Q: The target is a DUF6680 domain-containing protein from Roseobacteraceae, and the binder is a nanobody.
Target sequence: MALESYFTIAAVLLSPLLAVQATKFLEKSAEKRSRRIAVYRTLMATRAQRLSPAHVEALNSIDLEFTDHGDKAIREAWKALLAHFSDRSYPENQKEQWVIRHIDLLVELLFEMGKRMGFEFDKTHIRTGIYSPQAFGDMEEEQAIVRRGVVEVLLGKRAVPIRIMQETHDDQNL
Starting nanobody, numbered straight along the chain: QVQLVESGGGLVQVGGSLRLSCVVSGSVSSGGLMGWYRQAPGKRREMVADIFKSTLIYYAGSVKGRFTISRDNAKKTSYLQMNNVKPEDTGVYYCRLYDDGDYWGQGTQVTVSS
Structures and outcomes alike are computed here: each verdict reflects how well an interface is predicted to hold, not a measured affinity. The first mutation is aspartate 99 to glutamate, in CDR3, with the starting nanobody as the template. Asp99 only grazes the target's Lys79. If this were the only difference from the template, would predicted binding remain the same?

A: Yes, it is predicted to remain about the same, so the template is unchanged. Glu99 grazes Lys79 just as Asp99 does. Both side chains carry a negative charge and differ only slightly in length, which probably explains why so little changes.

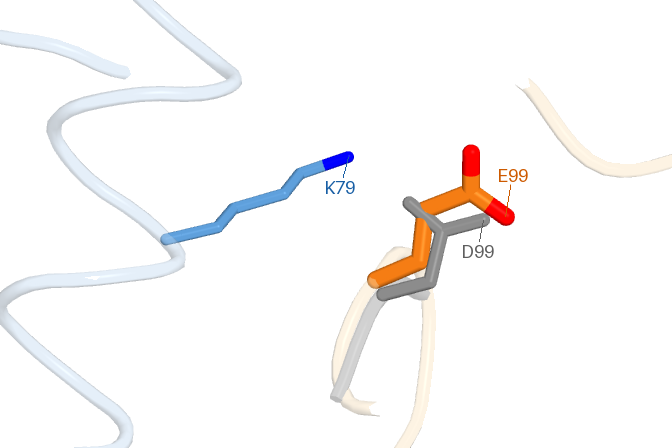
Close-up of aspartate 99 to glutamate, with the old side chain in gray, the new one in orange and the target's Lys79 in blue. Throughout, dashed lines are the polar contacts of just the one model drawn; the description keeps to bonds found in a majority of the models.

Q: Next is aspartate 50 to tryptophan, in CDR2. Asp50 lies against the target's Arg101 and forms a salt bridge with it. With tryptophan there, is binding to the target predicted to be tightened or loosened?

A: Loosened, by the look of the prediction, and the template keeps Asp50. The model doesn't settle on a reliable pose for this mutant, so its new contacts can't be read. A plausible reason is the lost charge: tryptophan is large and neutral, and cannot form a salt bridge with Arg101.

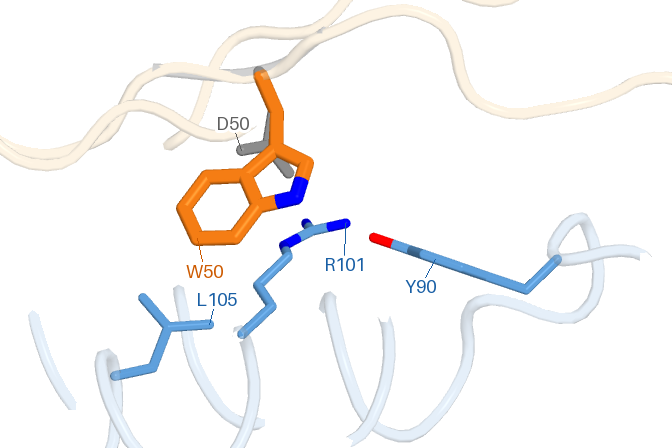
Close-up of aspartate 50 to tryptophan, the mutant laid onto the earlier design's pose, with the target's Tyr90, Arg101 and Leu105.

Q: Glycine 31 to arginine puts a long, positive side chain in CDR1, where Gly31 just brushes the target's Glu76. Does this mutant represent an improvement in predicted binding?

A: No; predicted binding is neither better nor worse, and Gly31 stays in the template. Arg31 does rest against Glu76, a residue of opposite charge. Elsewhere, though, the backbone hydrogen bond from the binder's Met47 to the target's Ser89 disappears. The gain and the loss may offset each other, but the contacts alone can't establish that.

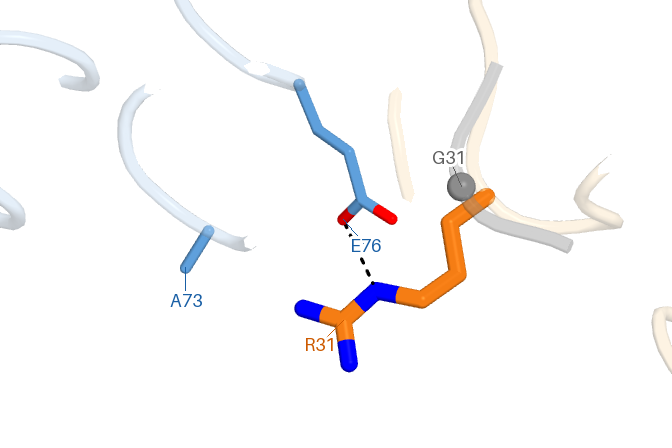
Close-up of glycine 31 to arginine, with the target's Ala73 and Glu76.

Q: Tyrosine 98 to glycine removes a whole aromatic side chain from CDR3. Tyr98 packs against the target's Lys79, Leu82 and Ala83. Does losing it compromise recognition of the target in the prediction?

A: No, recognition is predicted to improve, and Gly98 enters the template. Gly98 itself makes only slight contact with Lys79 and Ala83. Meanwhile the binder's Arg96 gains a hydrogen bond to the backbone of Ala83, and Met47 loses its backbone bond to Ser89. Perhaps the bulk of Tyr98 was costing more than its packing was worth, and a small residue lets its neighbor Arg96 engage better.

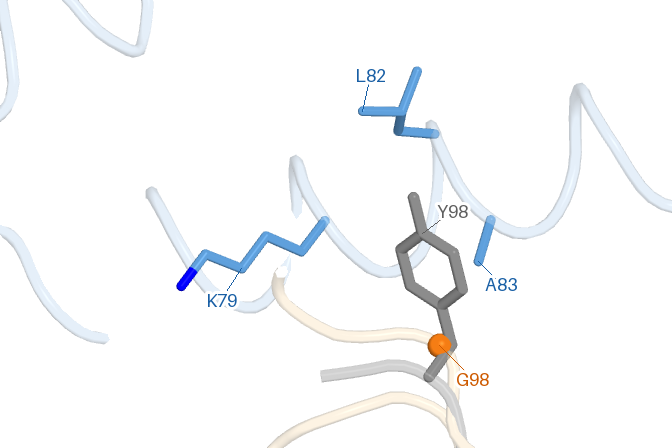
Close-up of tyrosine 98 to glycine, with the target's Lys79, Leu82 and Ala83.

Q: With Gly98 in the template, the next mutation is phenylalanine 52 to leucine, in CDR2. Phe52 packs against the target's Glu76, Ala77, Ala80, Leu105 and Glu108. Could you give me your verdict on the predicted effect: a help, a hindrance, or neither?

A: A hindrance, and a large one in the prediction; Phe52 stays. No dependable pose emerges for the mutant, so there are no new contacts to compare. Leucine is also nonpolar, so greasiness alone seems not to be enough here. The likely shortfall is the broad aromatic ring, which leucine lacks.

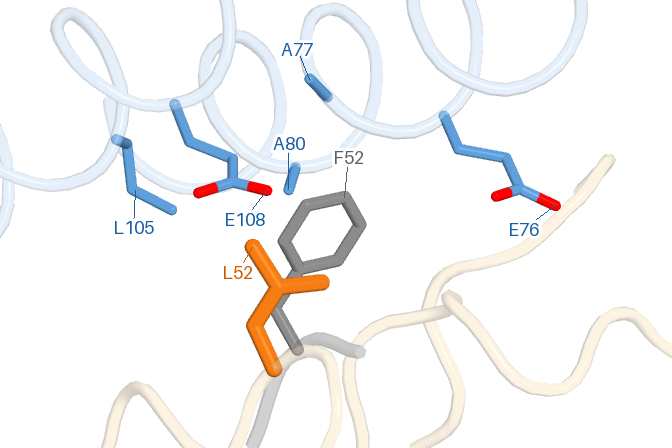
Close-up of phenylalanine 52 to leucine, with the target's Glu76, Ala77, Ala80, Leu105 and Glu108.

Q: Leucine 33 to valine is a smaller change, in CDR1. Leu33 packs against the target's Ala80. Does valine reduce how well the binder is predicted to hold onto the target?

A: Yes, the predicted hold is much reduced, and the template keeps Leu33. Again the modelled complex is too uncertain to give trustworthy contacts. Valine is nonpolar too, but shorter, so it may fill the space beside Ala80 less well. That is a modest explanation for a large predicted loss.

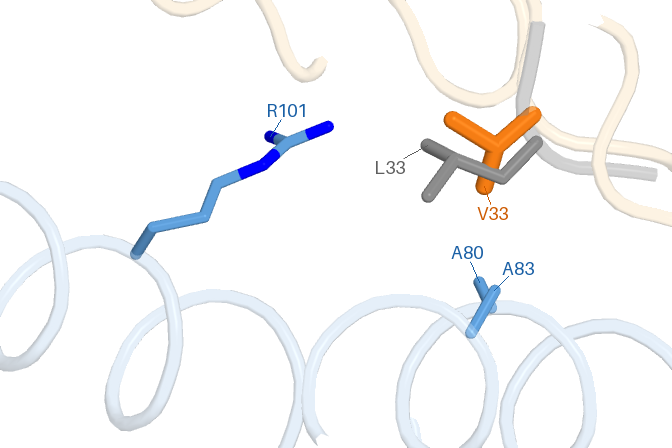
Close-up of leucine 33 to valine, with the target's Ala80, Ala83 and Arg101.

Q: Isoleucine 51 to valine trims another nonpolar side chain, this time in CDR2. Ile51 has only marginal contact with the target's Arg101. If this were the only difference from the template, would predicted binding remain the same?

A: No, it is predicted to decrease, so Ile51 stays. Val51 has the same marginal contact with Arg101, and Met47 even regains its backbone hydrogen bond to the target's Ser89. The contacts therefore don't explain the loss.

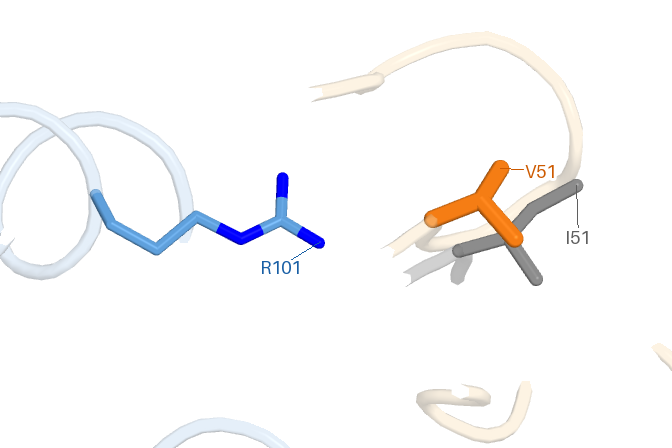
Close-up of isoleucine 51 to valine, with the target's Arg101.

Q: Back to position 52, now with phenylalanine 52 to tyrosine. The ring is kept and a hydroxyl added, among the same target neighbors: Glu76, Ala77, Ala80, Leu105 and Glu108. Is predicted binding tightened or loosened?

A: Loosened, by the look of the prediction, though less severely than with leucine. Phe52 remains in the template. The mutant has no pose firm enough to show where the hydroxyl goes. The added polar group may sit poorly beside the nonpolar Ala77, Ala80 and Leu105, so the position appears to favor a ring without a hydroxyl.

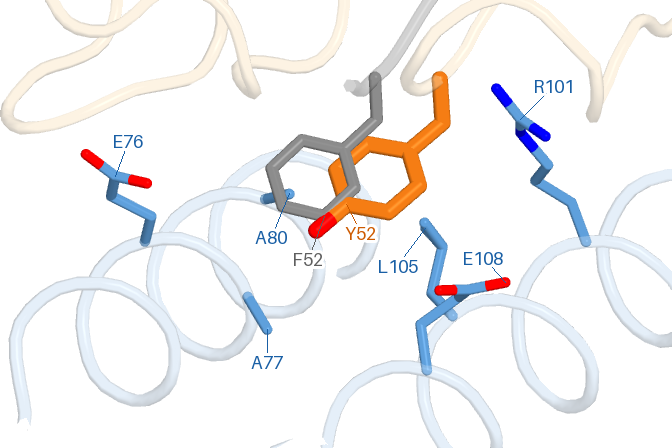
Close-up of phenylalanine 52 to tyrosine, with the target's Glu76, Ala77, Ala80, Arg101, Leu105 and Glu108.

Q: Aspartate 99 to glutamate comes round again, now beside Gly98 instead of Tyr98. Asp99 still only skims the target's Lys79. Does the mutant represent an improvement in predicted binding this time?

A: No; predicted binding is again about the same, and Asp99 stays. Glu99 makes the same slight contact with Lys79. With the charge preserved, the swap looks neutral whether its neighbor is tyrosine or glycine.

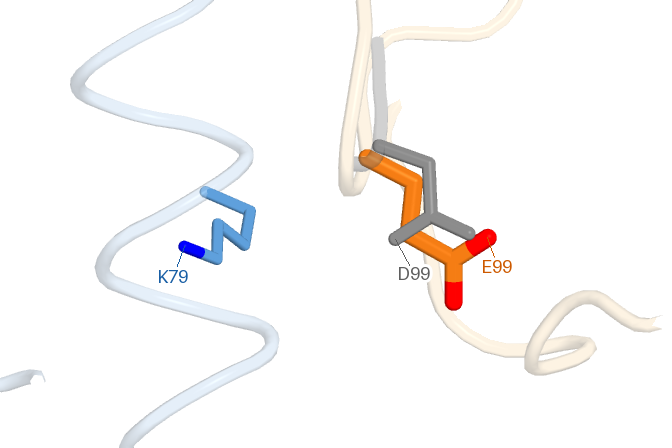
Close-up of aspartate 99 to glutamate in the template carrying Gly98, with the target's Lys79.

Q: Isoleucine 57 to methionine exchanges one nonpolar side chain for another in CDR2. Ile57 lies at the edge of the interface, just reaching the target's Arg101. Does the mutation compromise recognition in the prediction?

A: No, recognition is predicted to be essentially unaffected, and the template keeps Ile57. Met57 touches Arg101 just as lightly. The one listed change is elsewhere: the binder's Lys53 now lies close to the target's Lys123, a pairing of like charges. Similar polarity and a marginal contact probably account for the small effect.

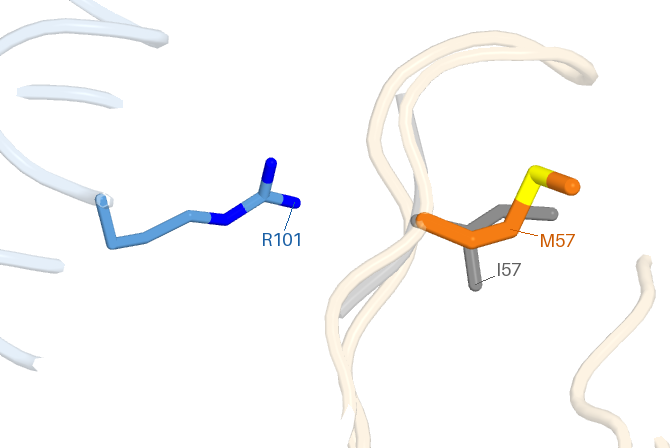
Close-up of isoleucine 57 to methionine, with the target's Arg101.

Q: Leucine 56 to serine swaps a greasy CDR2 side chain for a small polar one. In the current template Leu56 packs against the target's Asp104. What is your verdict on its predicted effect: a help, a hindrance, or neither?

A: A help, according to the prediction, and Ser56 joins Gly98 in the template. Ser56 makes two hydrogen bonds to the target's Arg101, one of them from its backbone, and packs against Glu108. In exchange, Lys53 loses its salt bridge with Glu108. A small polar side chain probably suits these charged neighbors better than leucine, which has no polar group to offer them.

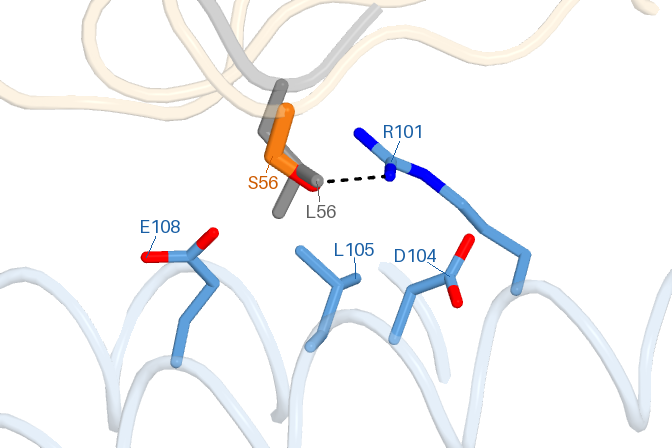
Close-up of leucine 56 to serine, with the target's Arg101, Asp104, Leu105 and Glu108.

Q: Tyrosine 58 to aspartate, also in CDR2, replaces an aromatic ring with a negative charge. Tyr58 packs against the target's Gln97 and Arg101. Does aspartate reduce how well the binder is predicted to hold on?

A: Yes, the predicted hold is much reduced, and Tyr58 stays. The model gives no trustworthy placement for the mutant. A negative charge near Arg101 might sound attractive, but it evidently doesn't compensate in the prediction. The likely loss is the broad packing surface of the ring.

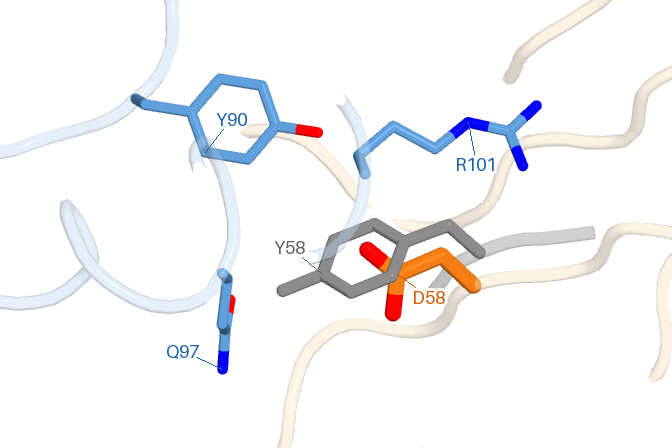
Close-up of tyrosine 58 to aspartate, with the target's Tyr90, Gln97 and Arg101.

Q: Serine 56 to tyrosine revisits a position already in play. Ser56 has its two hydrogen bonds to the target's Arg101 and packs against Glu108. If tyrosine were the only difference from the template, would predicted binding remain the same?

A: No, it is predicted to decrease sharply, so Ser56 stays. Yet the mutant shows plenty of contacts: Tyr56 packs against Asp104 and Glu108 and hydrogen-bonds to Glu108 and Lys123. Lys53 regains its salt bridge with Glu108, and Tyr58 gains a hydrogen bond to Asp104. What goes missing is the pair of bonds from position 56 to Arg101. Tyrosine is polar as well, so its bulk may be the problem, but the contacts don't fully explain so large a drop.

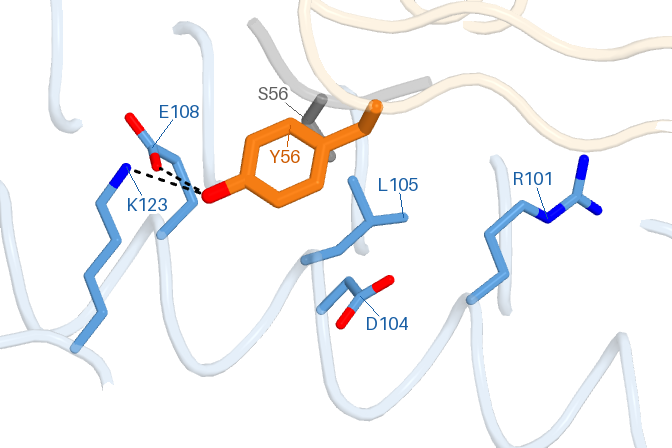
Close-up of serine 56 to tyrosine, with the target's Arg101, Asp104, Leu105, Glu108 and Lys123.

Q: Tyrosine 58 to phenylalanine keeps the ring and drops the hydroxyl. In the template, Tyr58 packs against the target's Gln97 and Arg101. With phenylalanine, is predicted binding tightened or loosened?

A: Tightened, by the look of the prediction, and Phe58 enters the template beside Gly98 and Ser56. Phe58 still packs against Gln97 and Arg101, and now against Ile100 too. Tyr58 has no hydrogen bond to the target in this template, so losing the hydroxyl probably costs little, while a fully nonpolar ring suits Ile100.

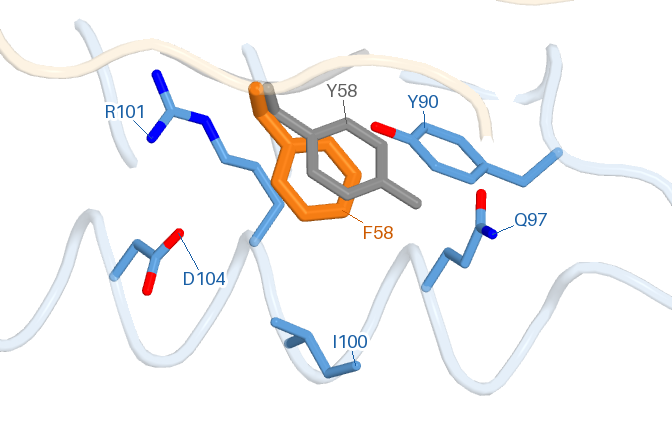
Close-up of tyrosine 58 to phenylalanine, with the target's Tyr90, Gln97, Ile100, Arg101 and Asp104.

Q: Arginine 96 to leucine takes a positive charge out of CDR3. Arg96 forms a salt bridge with the target's Asp87, hydrogen-bonds to Ser86 and to the backbone of Ala83, and packs against Ala83. Does the mutant represent an improvement in predicted binding?

A: No, a large regression in the prediction, and Arg96 stays. The modelled binder shifts on the target, and Leu96 keeps no steady contact with it. The binder's Tyr37 loses its hydrogen bond to Asp87 and its packing against Asp87 and Ser89. Phe58 now packs against Tyr90, while Asp99 forms a salt bridge with Lys72 but lies near the like-charged Glu76. Leucine can't replace arginine's charge or hydrogen bonds, which probably help fix the original pose.

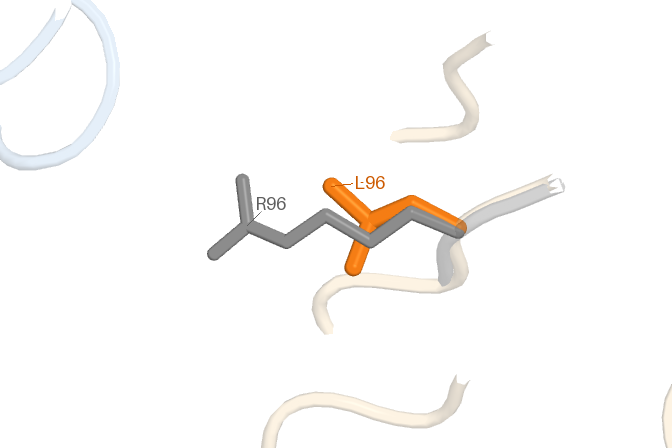
Close-up of arginine 96 to leucine, the old binder laid onto the new pose, with no target residue close enough to be drawn.

Q: Phenylalanine 52 to arginine places a positive charge where the ring packs against the target's Glu76, Ala77, Ala80, Leu105 and Glu108. Does it compromise recognition in the prediction?

A: Yes, recognition is predicted to be badly compromised, and the template keeps Phe52. No reliable pose is available to show what Arg52 touches. Two nearby glutamates might seem to invite a positive charge, but that apparently doesn't make up for losing a nonpolar ring beside the alanines and Leu105.

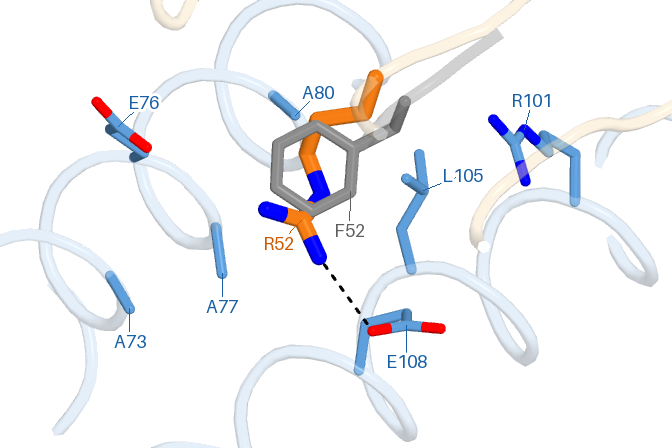
Close-up of phenylalanine 52 to arginine, with the target's Ala73, Glu76, Ala77, Ala80, Arg101, Leu105 and Glu108.

Q: Which design stands as the overall best, then?

A: The template carrying tyrosine 98 to glycine, leucine 56 to serine and tyrosine 58 to phenylalanine. It is predicted to bind far better than the starting nanobody, although its modelled interface earns only moderate confidence.
Final nanobody sequence: QVQLVESGGGLVQVGGSLRLSCVVSGSVSSGGLMGWYRQAPGKRREMVADIFKSTSIFYAGSVKGRFTISRDNAKKTSYLQMNNVKPEDTGVYYCRLGDDGDYWGQGTQVTVSS

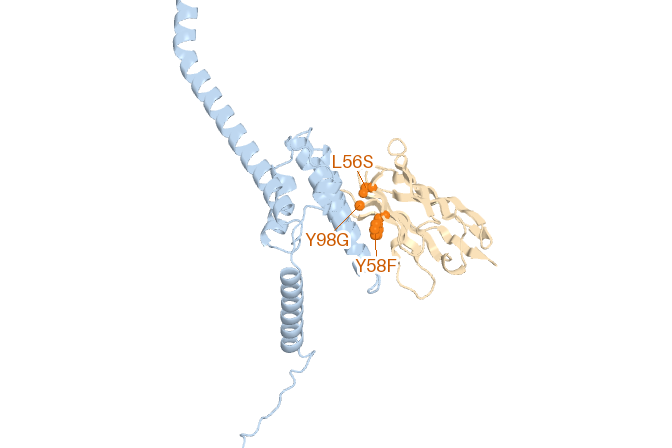
The whole final complex, with the target in pale blue, the binder in pale orange and the side chains that differ from the start as orange spheres.

Q: What does this target want from a binder?

A: The predictions favor a nonpolar core edged with matched charges. At position 52 they favor phenylalanine: leucine, tyrosine and arginine all fare worse. Leucine suits position 33 better than valine, and position 58 favors an aromatic ring, with phenylalanine ahead of tyrosine and aspartate far behind.

Around that core, charge matters. Asp50 pairs with the target's Arg101, and tryptophan there is predicted to be worse. Arg96 pairs with Asp87, and leucine there costs the pose itself. Lys53 facing Glu108 and Glu112, and Asp100 facing Lys79, look useful by their contacts, as do Tyr37 and Met47, but none of these four is varied.

Size matters too. Position 56 favors small, polar serine over leucine or bulky tyrosine, and position 98 favors glycine over tyrosine. Positions 31, 57 and 99 tolerate the changes tried, while Ile51 is best left alone, for reasons the contacts don't reveal. The main things to avoid are polar or charged replacements for Phe52, bulk at position 56, and loss of the charges at 50 and 96. Extra contacts are no guarantee either: Tyr56 gains several and is still predicted to bind far worse.